# Editing a minibinder against Liberibacter SecB

The starting design, an 89-residue minibinder, laid its first strand alongside a strand of the protein-export protein SecB from Liberibacter, pairing backbone to backbone. Its first helix and second strand covered the hydrophobic surface nearby.

Target: MEKKQKQAFTILNQYIKDFSFESPNAPHCFFDIQNQQPTIKINVQVNANTISGADFDVILSFDIEAKNNDKVIFRLELAYSGILRILDCPQEHISQILFVECPQLLFPFVRQIISNTIRDGGFPPLVIDTIDFLKLFQQEKSLIKNKEGLMK

Starting binder: QEEEDEEEEEAIAEFFARFKEALKKARDSDGAVTLQMQAEFVRNPKDKDGNKLALRRISYSLEWDGKVITLEIERVNDKGKRVKVVPFQ

Computed backbone of the complex, before any changes:
């Protein structure tokens, strides 16, 4: 097998944990979107659960709602899970692996599922920009900067 | 503004310090910890390209030993004005 650098974690499996797509006002909603772009609200959630000493279940979840004038155009819910094993990692870095590195690896798969599903639902594709999980997880940025003599 | 950013960083650091402590205890006892980060994005109504999403709110919660601790940070309210961190509940 190929040689690799020591890495903090291995993804043992990844899978769709929960998935739904609804367009409750179809087919009439298609007329509404011709005149006005829908408002999009996206909730992104990362859950990390311990399975055993070194193993974790990390769930990257999306809840996407598109509306025009309080009328639902579509609703998409996706929970996408990765099972990962973390070995030889300082305790202080485990949260960054769970909330930054693992979600970053899972996101491309989630992004493709979301994009394809919305397109198959008959709507223009929704392009979700790359989410910077590091910026969302600000505490680990402070630890990485090593707050030594720069205390502001 | 710089003082508000420092208070936000301290609240986040305290939350994750509690998470690290809970995770250590859970691993020592084969217990379970659930940590959640949630971010709400909305499409900017004035962006005619329709592709840019703005972070509206982010929250963190920790569930351990039947207790839930939540930290919520609202970045922009419905009026487009930055707001401060919501303390632990």
């Amino acid at each position: 097998m190929e040689k690799k650098q020591k890495q903090a974690f291995t993804i043992l499996n990844q899978y769709i944990k929960d998935f739904s797509f609804e367009s409750p006002n179809a087919p009439h909603c298609f007329f509404d979107i011709q005149n006005q772009q829908p408002t999009i609200k996206i909730n992104v959630q990362v859950n990390a659960n311990t399975i055993s000493g070194a193993d974790f279940d990390v769930i990257l979840s999306f809840d996407i709602e598109a509306k025009n004038n309080d009328k639902v155009i579509f609703r998409l819910e996706l929970a996408y899970s990765g099972i990962l094993r973390i070995l030889d990692c300082p305790q202080e870095h485990i949260s960054q692996i769970l909330f930054v590195e693992c979600p970053q690896l899972l996101f491309p798969f989630v992004r493709q599922i979301i994009s394809n599903t919305i397109r198959d639902g008959g709507f223009p594709p929704l392009v979700i920009d790359t989410i910077d999980f590091l910026k969302l997880f600000q505490q680990e940025k402070s630890l990485i900067k090593n707050k030594e003599g720069l205390m502001k | 503004q710089e003082e508000e950013d420092e208070e936000e960083e301290e609240a986040i650091a305290e939350f994750f310090a509690r998470f690290k402590e809970a995770l250590k205890k859970a691993r020592d006892s084969d217990g379970a910890v659930t940590l959640q980060m949630q971010a709400e994005f909305v499409r900017n109504p004035k962006d005619k390209d329709g592709n840019k999403l703005a972070l509206r709110r982010i929250s963190y919660s920790l569930e351990w030993d039947g207790k839930v601790i939540t930290l919520e940070i609202e970045r922009v309210n419905d009026k487009g004005k930055r707001v401060k961190v919501v303390p632990f509940q």

The structures and binding effects below were all computed, and none was tested experimentally. Each design was made from the best one so far, the baseline, and compared with it.

## Alanine 32 to valine, glutamine 38 to glutamate

The binder bearing these edits was predicted to engage SecB less tightly than the baseline. Loop residue Ala32 had only grazed target Thr50, while Gln38, on the pairing strand, had hydrogen-bonded to target Asn43. The variant could not be placed reliably, and neither edit could be blamed alone.

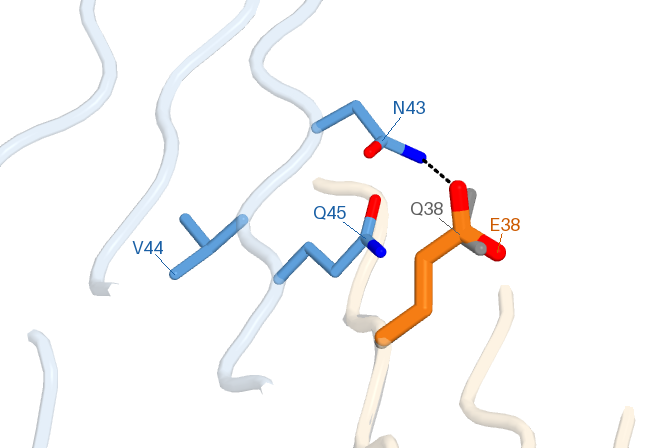
Glutamine 38 to glutamate, with the old side chain gray, the new one orange, and target Asn43, Val44 and Gln45 blue. Throughout, dashed lines are the polar contacts of just the one model drawn; the text goes by what most predictions agree on, which may be fewer bonds.

## Glutamate 8 to aspartate, alanine 39 to phenylalanine, glutamate 40 to isoleucine, phenylalanine 41 to arginine

This variant's predicted binding was far weaker than the baseline's, with no dependable pose. Helix residue Glu8 had made no lasting contact. On the pairing strand, Ala39 had paired with target Val44, Glu40 had formed a salt bridge with target Lys41, and Phe41 had rested against target Val44 and Ile131. Crowding, a lost salt bridge and a charge in a greasy site were all plausible causes.

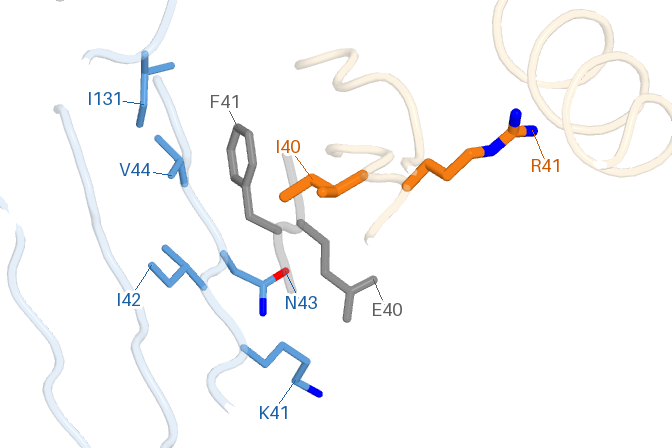
Glutamate 40 to isoleucine and phenylalanine 41 to arginine, overlaid on the earlier pose near target Lys41, Val44 and Ile131.

## Glutamine 38 to tryptophan

The takeaway for this edit was that predicted binding deteriorated sharply. No trustworthy pose emerged, but a bulky indole probably fitted poorly where the strand's glutamine had hydrogen-bonded to target Asn43.

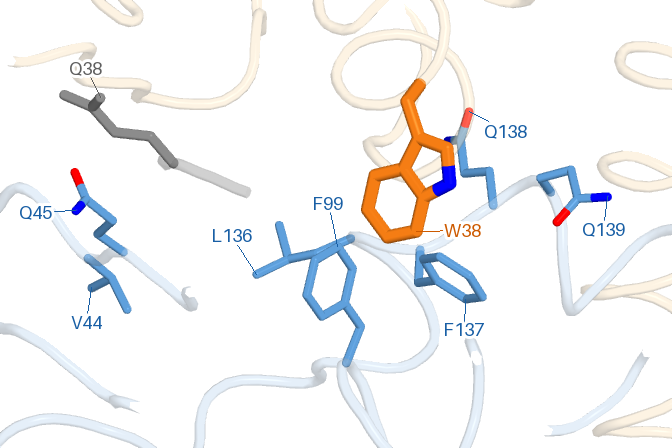
Glutamine 38 to tryptophan, overlaid on the earlier pose with target Val44, Gln45, Phe99 and Leu136.

## Alanine 13 to lysine, arginine 43 to phenylalanine

For predicted binding, this pair was harmful. Helix residue Ala13 had no stable contact, whereas Arg43, ending the pairing strand, had hydrogen-bonded to target Gln37 and the backbone of target Pro38. A phenyl ring cannot make those bonds, though the second edit and an uncertain pose left the cause open.

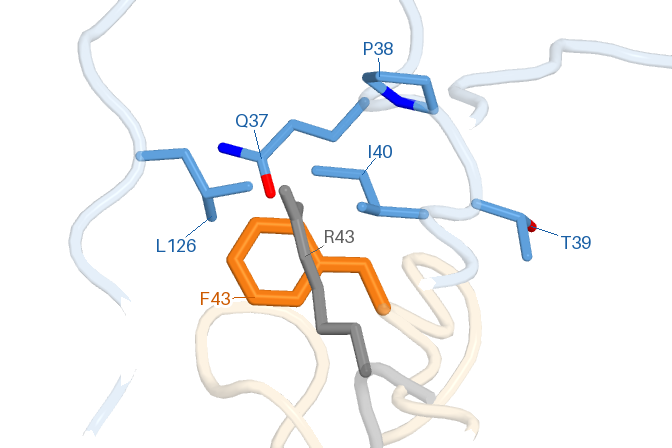
Arginine 43 to phenylalanine beside target Gln37, Pro38 and Ile40.

## Leucine 53 to phenylalanine

Once this edit was made, the modeled interaction was strengthened. The loop leucine had touched target Ile42, and the larger ring reached target Ile40 too, probably covering more hydrophobic surface. Binder Asn44 gained a hydrogen bond to target Thr39, while binder Leu55 lost contact with target Leu136. This design became the baseline.

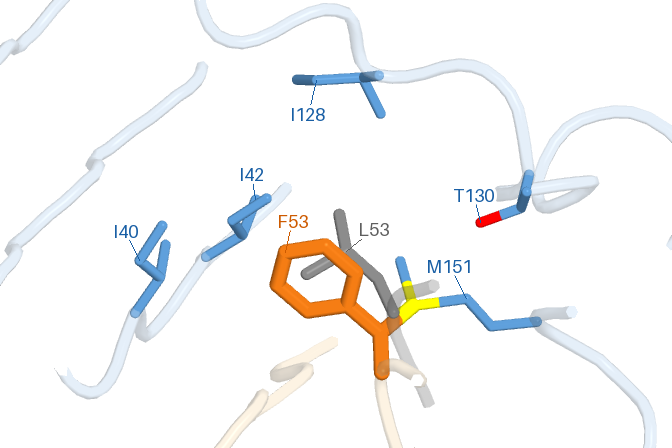
Leucine 53 to phenylalanine beside target Ile40 and Ile42.

## Glutamate 10 to arginine, tyrosine 60 to phenylalanine

With these edits, the binder was predicted to hold SecB about as tightly as the baseline. Neither old side chain had a consistent contact in the baseline model. Arg10 in the helix brushed target Lys147, and Phe60 on the second strand met target Phe99 and Glu140. The added contacts brought no clear benefit, and the edits were dropped.

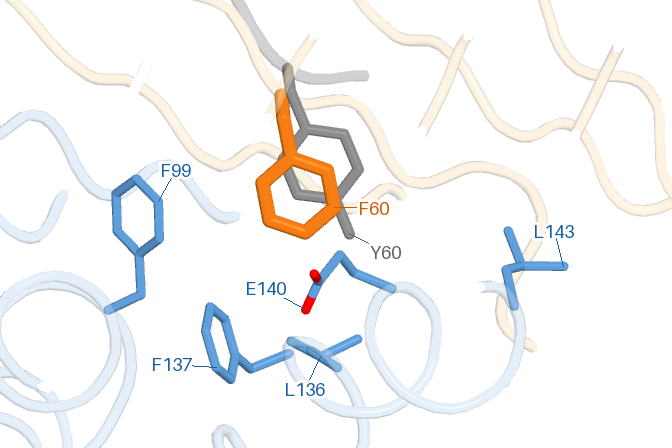
Tyrosine 60 to phenylalanine near target Phe99, Leu136 and Glu140.

## Phenylalanine 53 to valine, leucine 55 to arginine

This variant's computed binding was much weaker than the baseline's, and its placement was unreliable. Valine removed the ring that had covered target Ile40 and Ile42. Second-strand Leu55 had no persistent contact, but arginine may have brought charge too near hydrophobic surface.

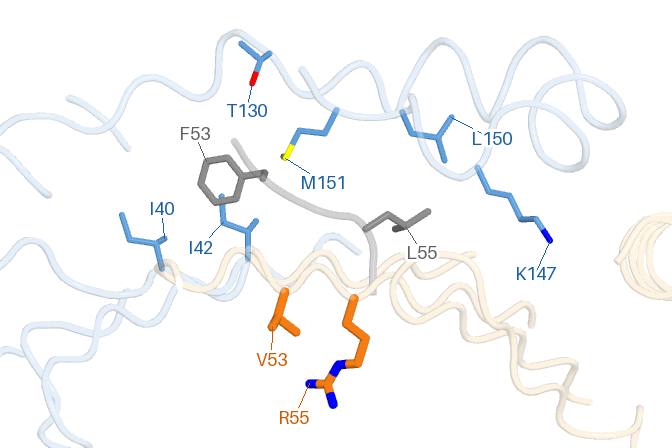
Phenylalanine 53 to valine and leucine 55 to arginine, overlaid on the earlier pose near target Ile40, Ile42 and Lys147.

## Valine 33 to isoleucine, glutamine 36 to threonine, arginine 56 to methionine, isoleucine 58 to leucine

The upshot of these four edits was that predicted binding improved. Ile33 kept valine's backbone bonds to target Thr50 and added packing against it. Thr36, a good strand former, still leaned on target Gln45, but its hydrogen bond went to target Asn47 instead. On the second strand, position 56 still lacked a regular partner, and Leu58 kept the contact with target Leu136. No edit could be credited alone, and all four were carried forward.

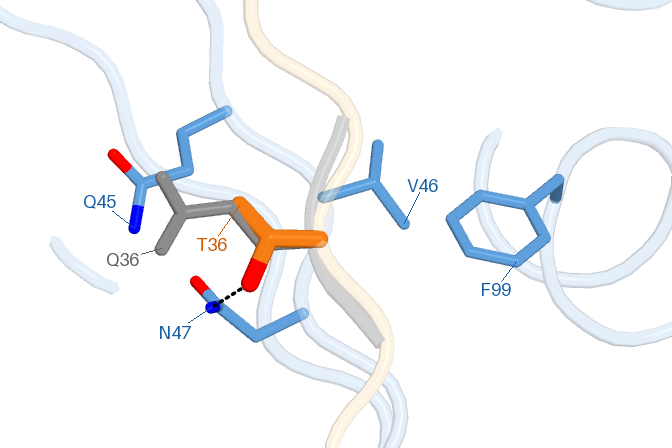
Glutamine 36 to threonine beside target Gln45 and Asn47.

## Glutamate 21 to aspartate, lysine 24 to aspartate, threonine 36 to aspartate, leucine 58 to valine

For modeled binding, this set was detrimental. In the helix, position 21 remained uninvolved, and Asp24 largely lost lysine's contact with target Gln91. Asp36 added a hydrogen bond to target Gln45, and Val58 still touched target Leu136, so contacts explained little. Aspartate's low preference for helices and strands may have mattered.

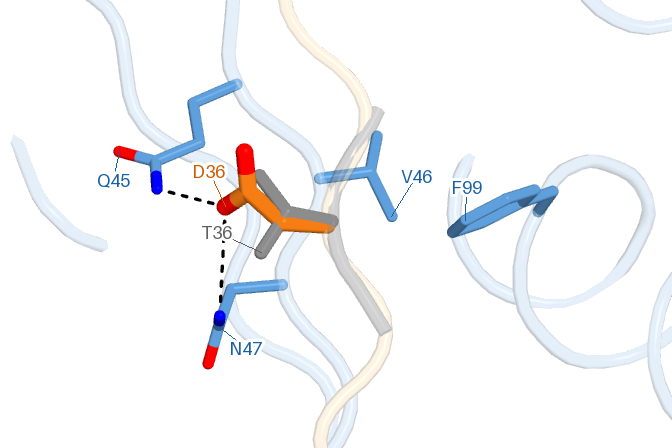
Threonine 36 to aspartate beside target Gln45 and Asn47.

## Glutamate 8 to isoleucine, arginine 27 to tryptophan

After these helix edits, the predicted interaction stayed near the baseline's level. Position 8 remained outside the interface. Arg27 had only skimmed SecB in the baseline, whereas Trp27 lay against target Ala54, Phe56, Ile86, Gln91 and Ile94. The broader footprint gave no evident advantage, and the baseline stood.

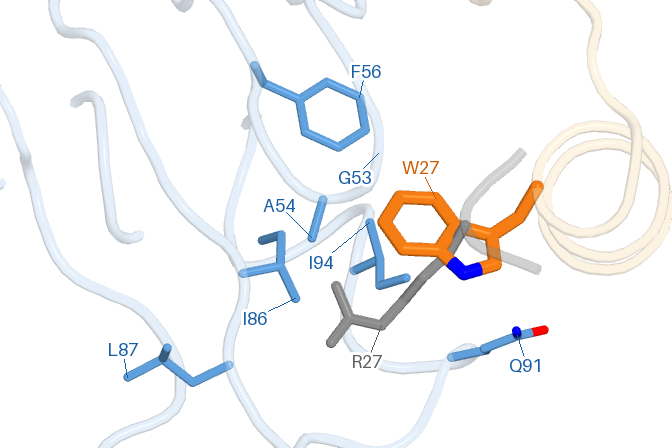
Arginine 27 to tryptophan among target Phe56, Ile86, Gln91 and Ile94.

## Phenylalanine 41 to tyrosine

The binder carrying this edit was predicted to engage SecB less tightly than the baseline. Tyr41 kept the backbone pairing with target Ile42 and the contact with target Val44, but lost target Leu136. In this pose, the hydroxyl may have suited its hydrophobic surroundings poorly.

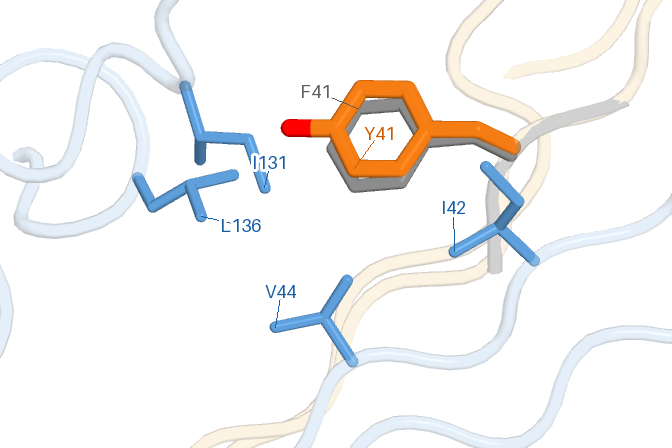
Phenylalanine 41 to tyrosine near target Ile42, Val44 and Leu136.

## Lysine 52 to glutamate

This variant's expected binding was far weaker than the baseline's. Neither side chain at this loop position held a lasting contact, yet the binder shifted on SecB. Direct contacts did not explain the loss; the charge reversal may have altered the loop or longer-range electrostatics.

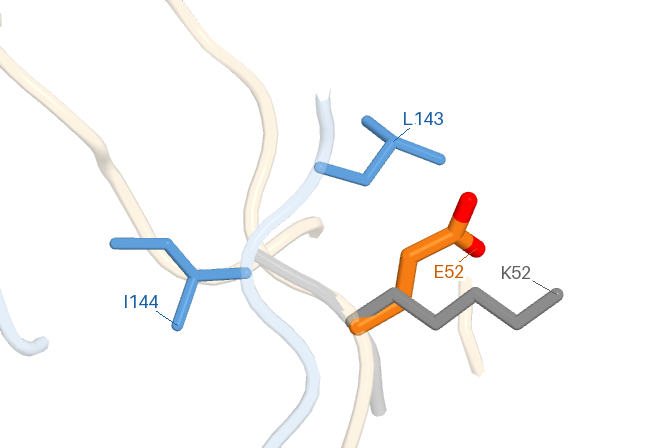
Lysine 52 to glutamate with target Leu143 and Ile144.

## Tyrosine 60 to phenylalanine, lysine 81 to arginine

The takeaway here was that computed binding improved. In this baseline, Tyr60 had hydrogen-bonded to the backbone of target Leu136; Phe60 instead nestled against target Phe99, Phe137 and Gln139. On the fourth strand, Arg81 reached target Ile144 and, despite the like charge, Lys141, where lysine had made no stable contact. The pose shifted, and binder Glu9 gained a salt bridge to target Lys141.

Both edits were kept. Since Phe60 had earlier appeared in a neutral design, any benefit from it probably depended on context.

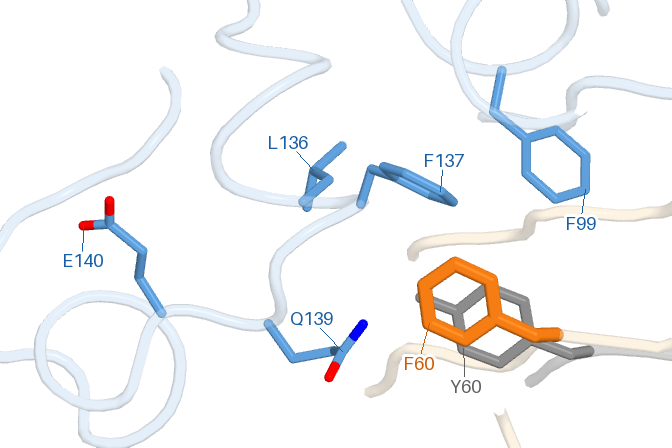
Tyrosine 60 to phenylalanine among target Phe99, Phe137 and Gln139.

## Methionine 37 to isoleucine, phenylalanine 41 to histidine

For predicted binding, these pairing-strand edits were very harmful, leaving no credible pose. Met37 had reached target Phe99, Leu136 and Phe137, and Phe41 had touched target Val44, Leu136 and Leu150. Branched isoleucine may have lacked methionine's flexible reach, and histidine offered a smaller, more polar ring.

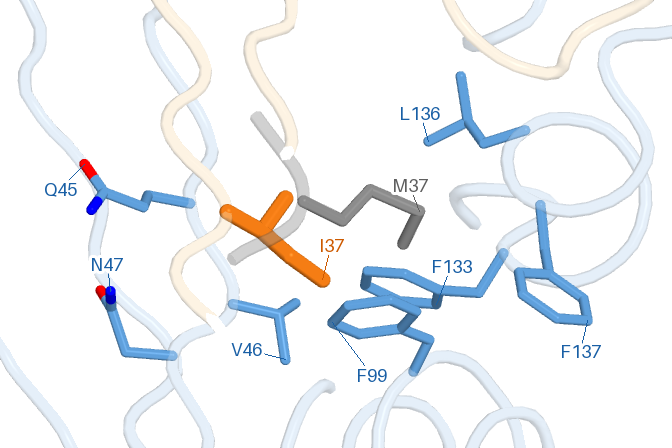
Methionine 37 to isoleucine, overlaid on the earlier pose near target Phe99, Leu136 and Phe137.

## Phenylalanine 41 to tyrosine, asparagine 77 to glycine

Once these edits were made, the predicted interaction was strengthened, and both were kept. Tyr41 again lost target Leu136 but retained target Ile42, Val44 and Leu150. Loop position 77 had no regular contact before or after. Binder Lys48 gained a backbone hydrogen bond to target Lys147, while binder Asn44 let go of target Thr39.

Tyrosine alone had hurt an earlier baseline, so the glycine or the since-shifted pose may have made the difference. The contacts did not settle which.

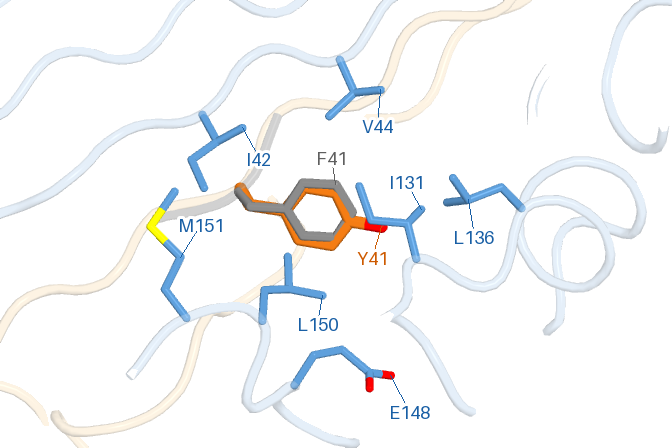
Phenylalanine 41 to tyrosine near target Val44, Leu136 and Leu150.

## What SecB wanted from a binder

That last design was the best overall, with a confidently modeled interface and far better predicted binding than the start. It carried Ile33, Thr36, Tyr41, Phe53, Met56, Leu58, Phe60, Gly77 and Arg81.

Final binder: QEEEDEEEEEAIAEFFARFKEALKKARDSDGAITLTMQAEYVRNPKDKDGNKFALMRLSFSLEWDGKVITLEIERVGDKGRRVKVVPFQ

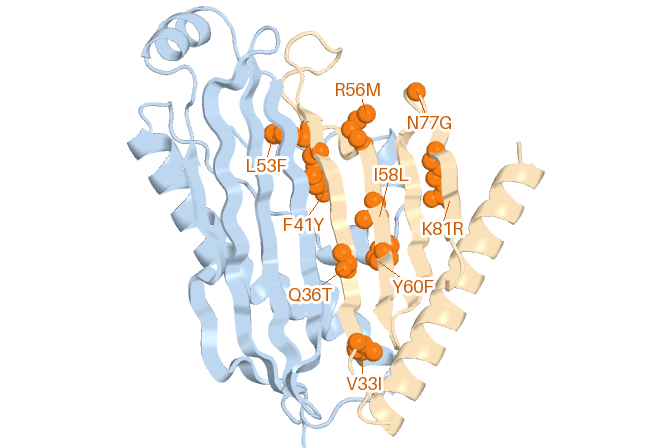
The final complex, with SecB pale blue, the binder pale orange and side chains that differ from the start as orange spheres.

The predictions favored a binder strand, residues 33 to 43, paired along target Ile40 to Thr50. Its hydrophobic face carried Leu35 and Met37 against target Phe99, plus a large aromatic at 41, either phenylalanine or tyrosine depending on context. Its polar face matched Thr36, Gln38 and Glu40 to target Asn47, Asn43 and Lys41. Binder Phe53, covering target Ile40 and Ile42, was the only gain isolated to one edit. Hydrophobic side chains at binder 58 and 60 completed the cover around target Leu136 and Phe137.

The predictions disfavored tryptophan at binder 38 and glutamate at 52. With less certainty, because the edits came in groups, they also argued against arginine or histidine at 41, bulk at 39, a small side chain at 53, and replacing Met37 or Arg43.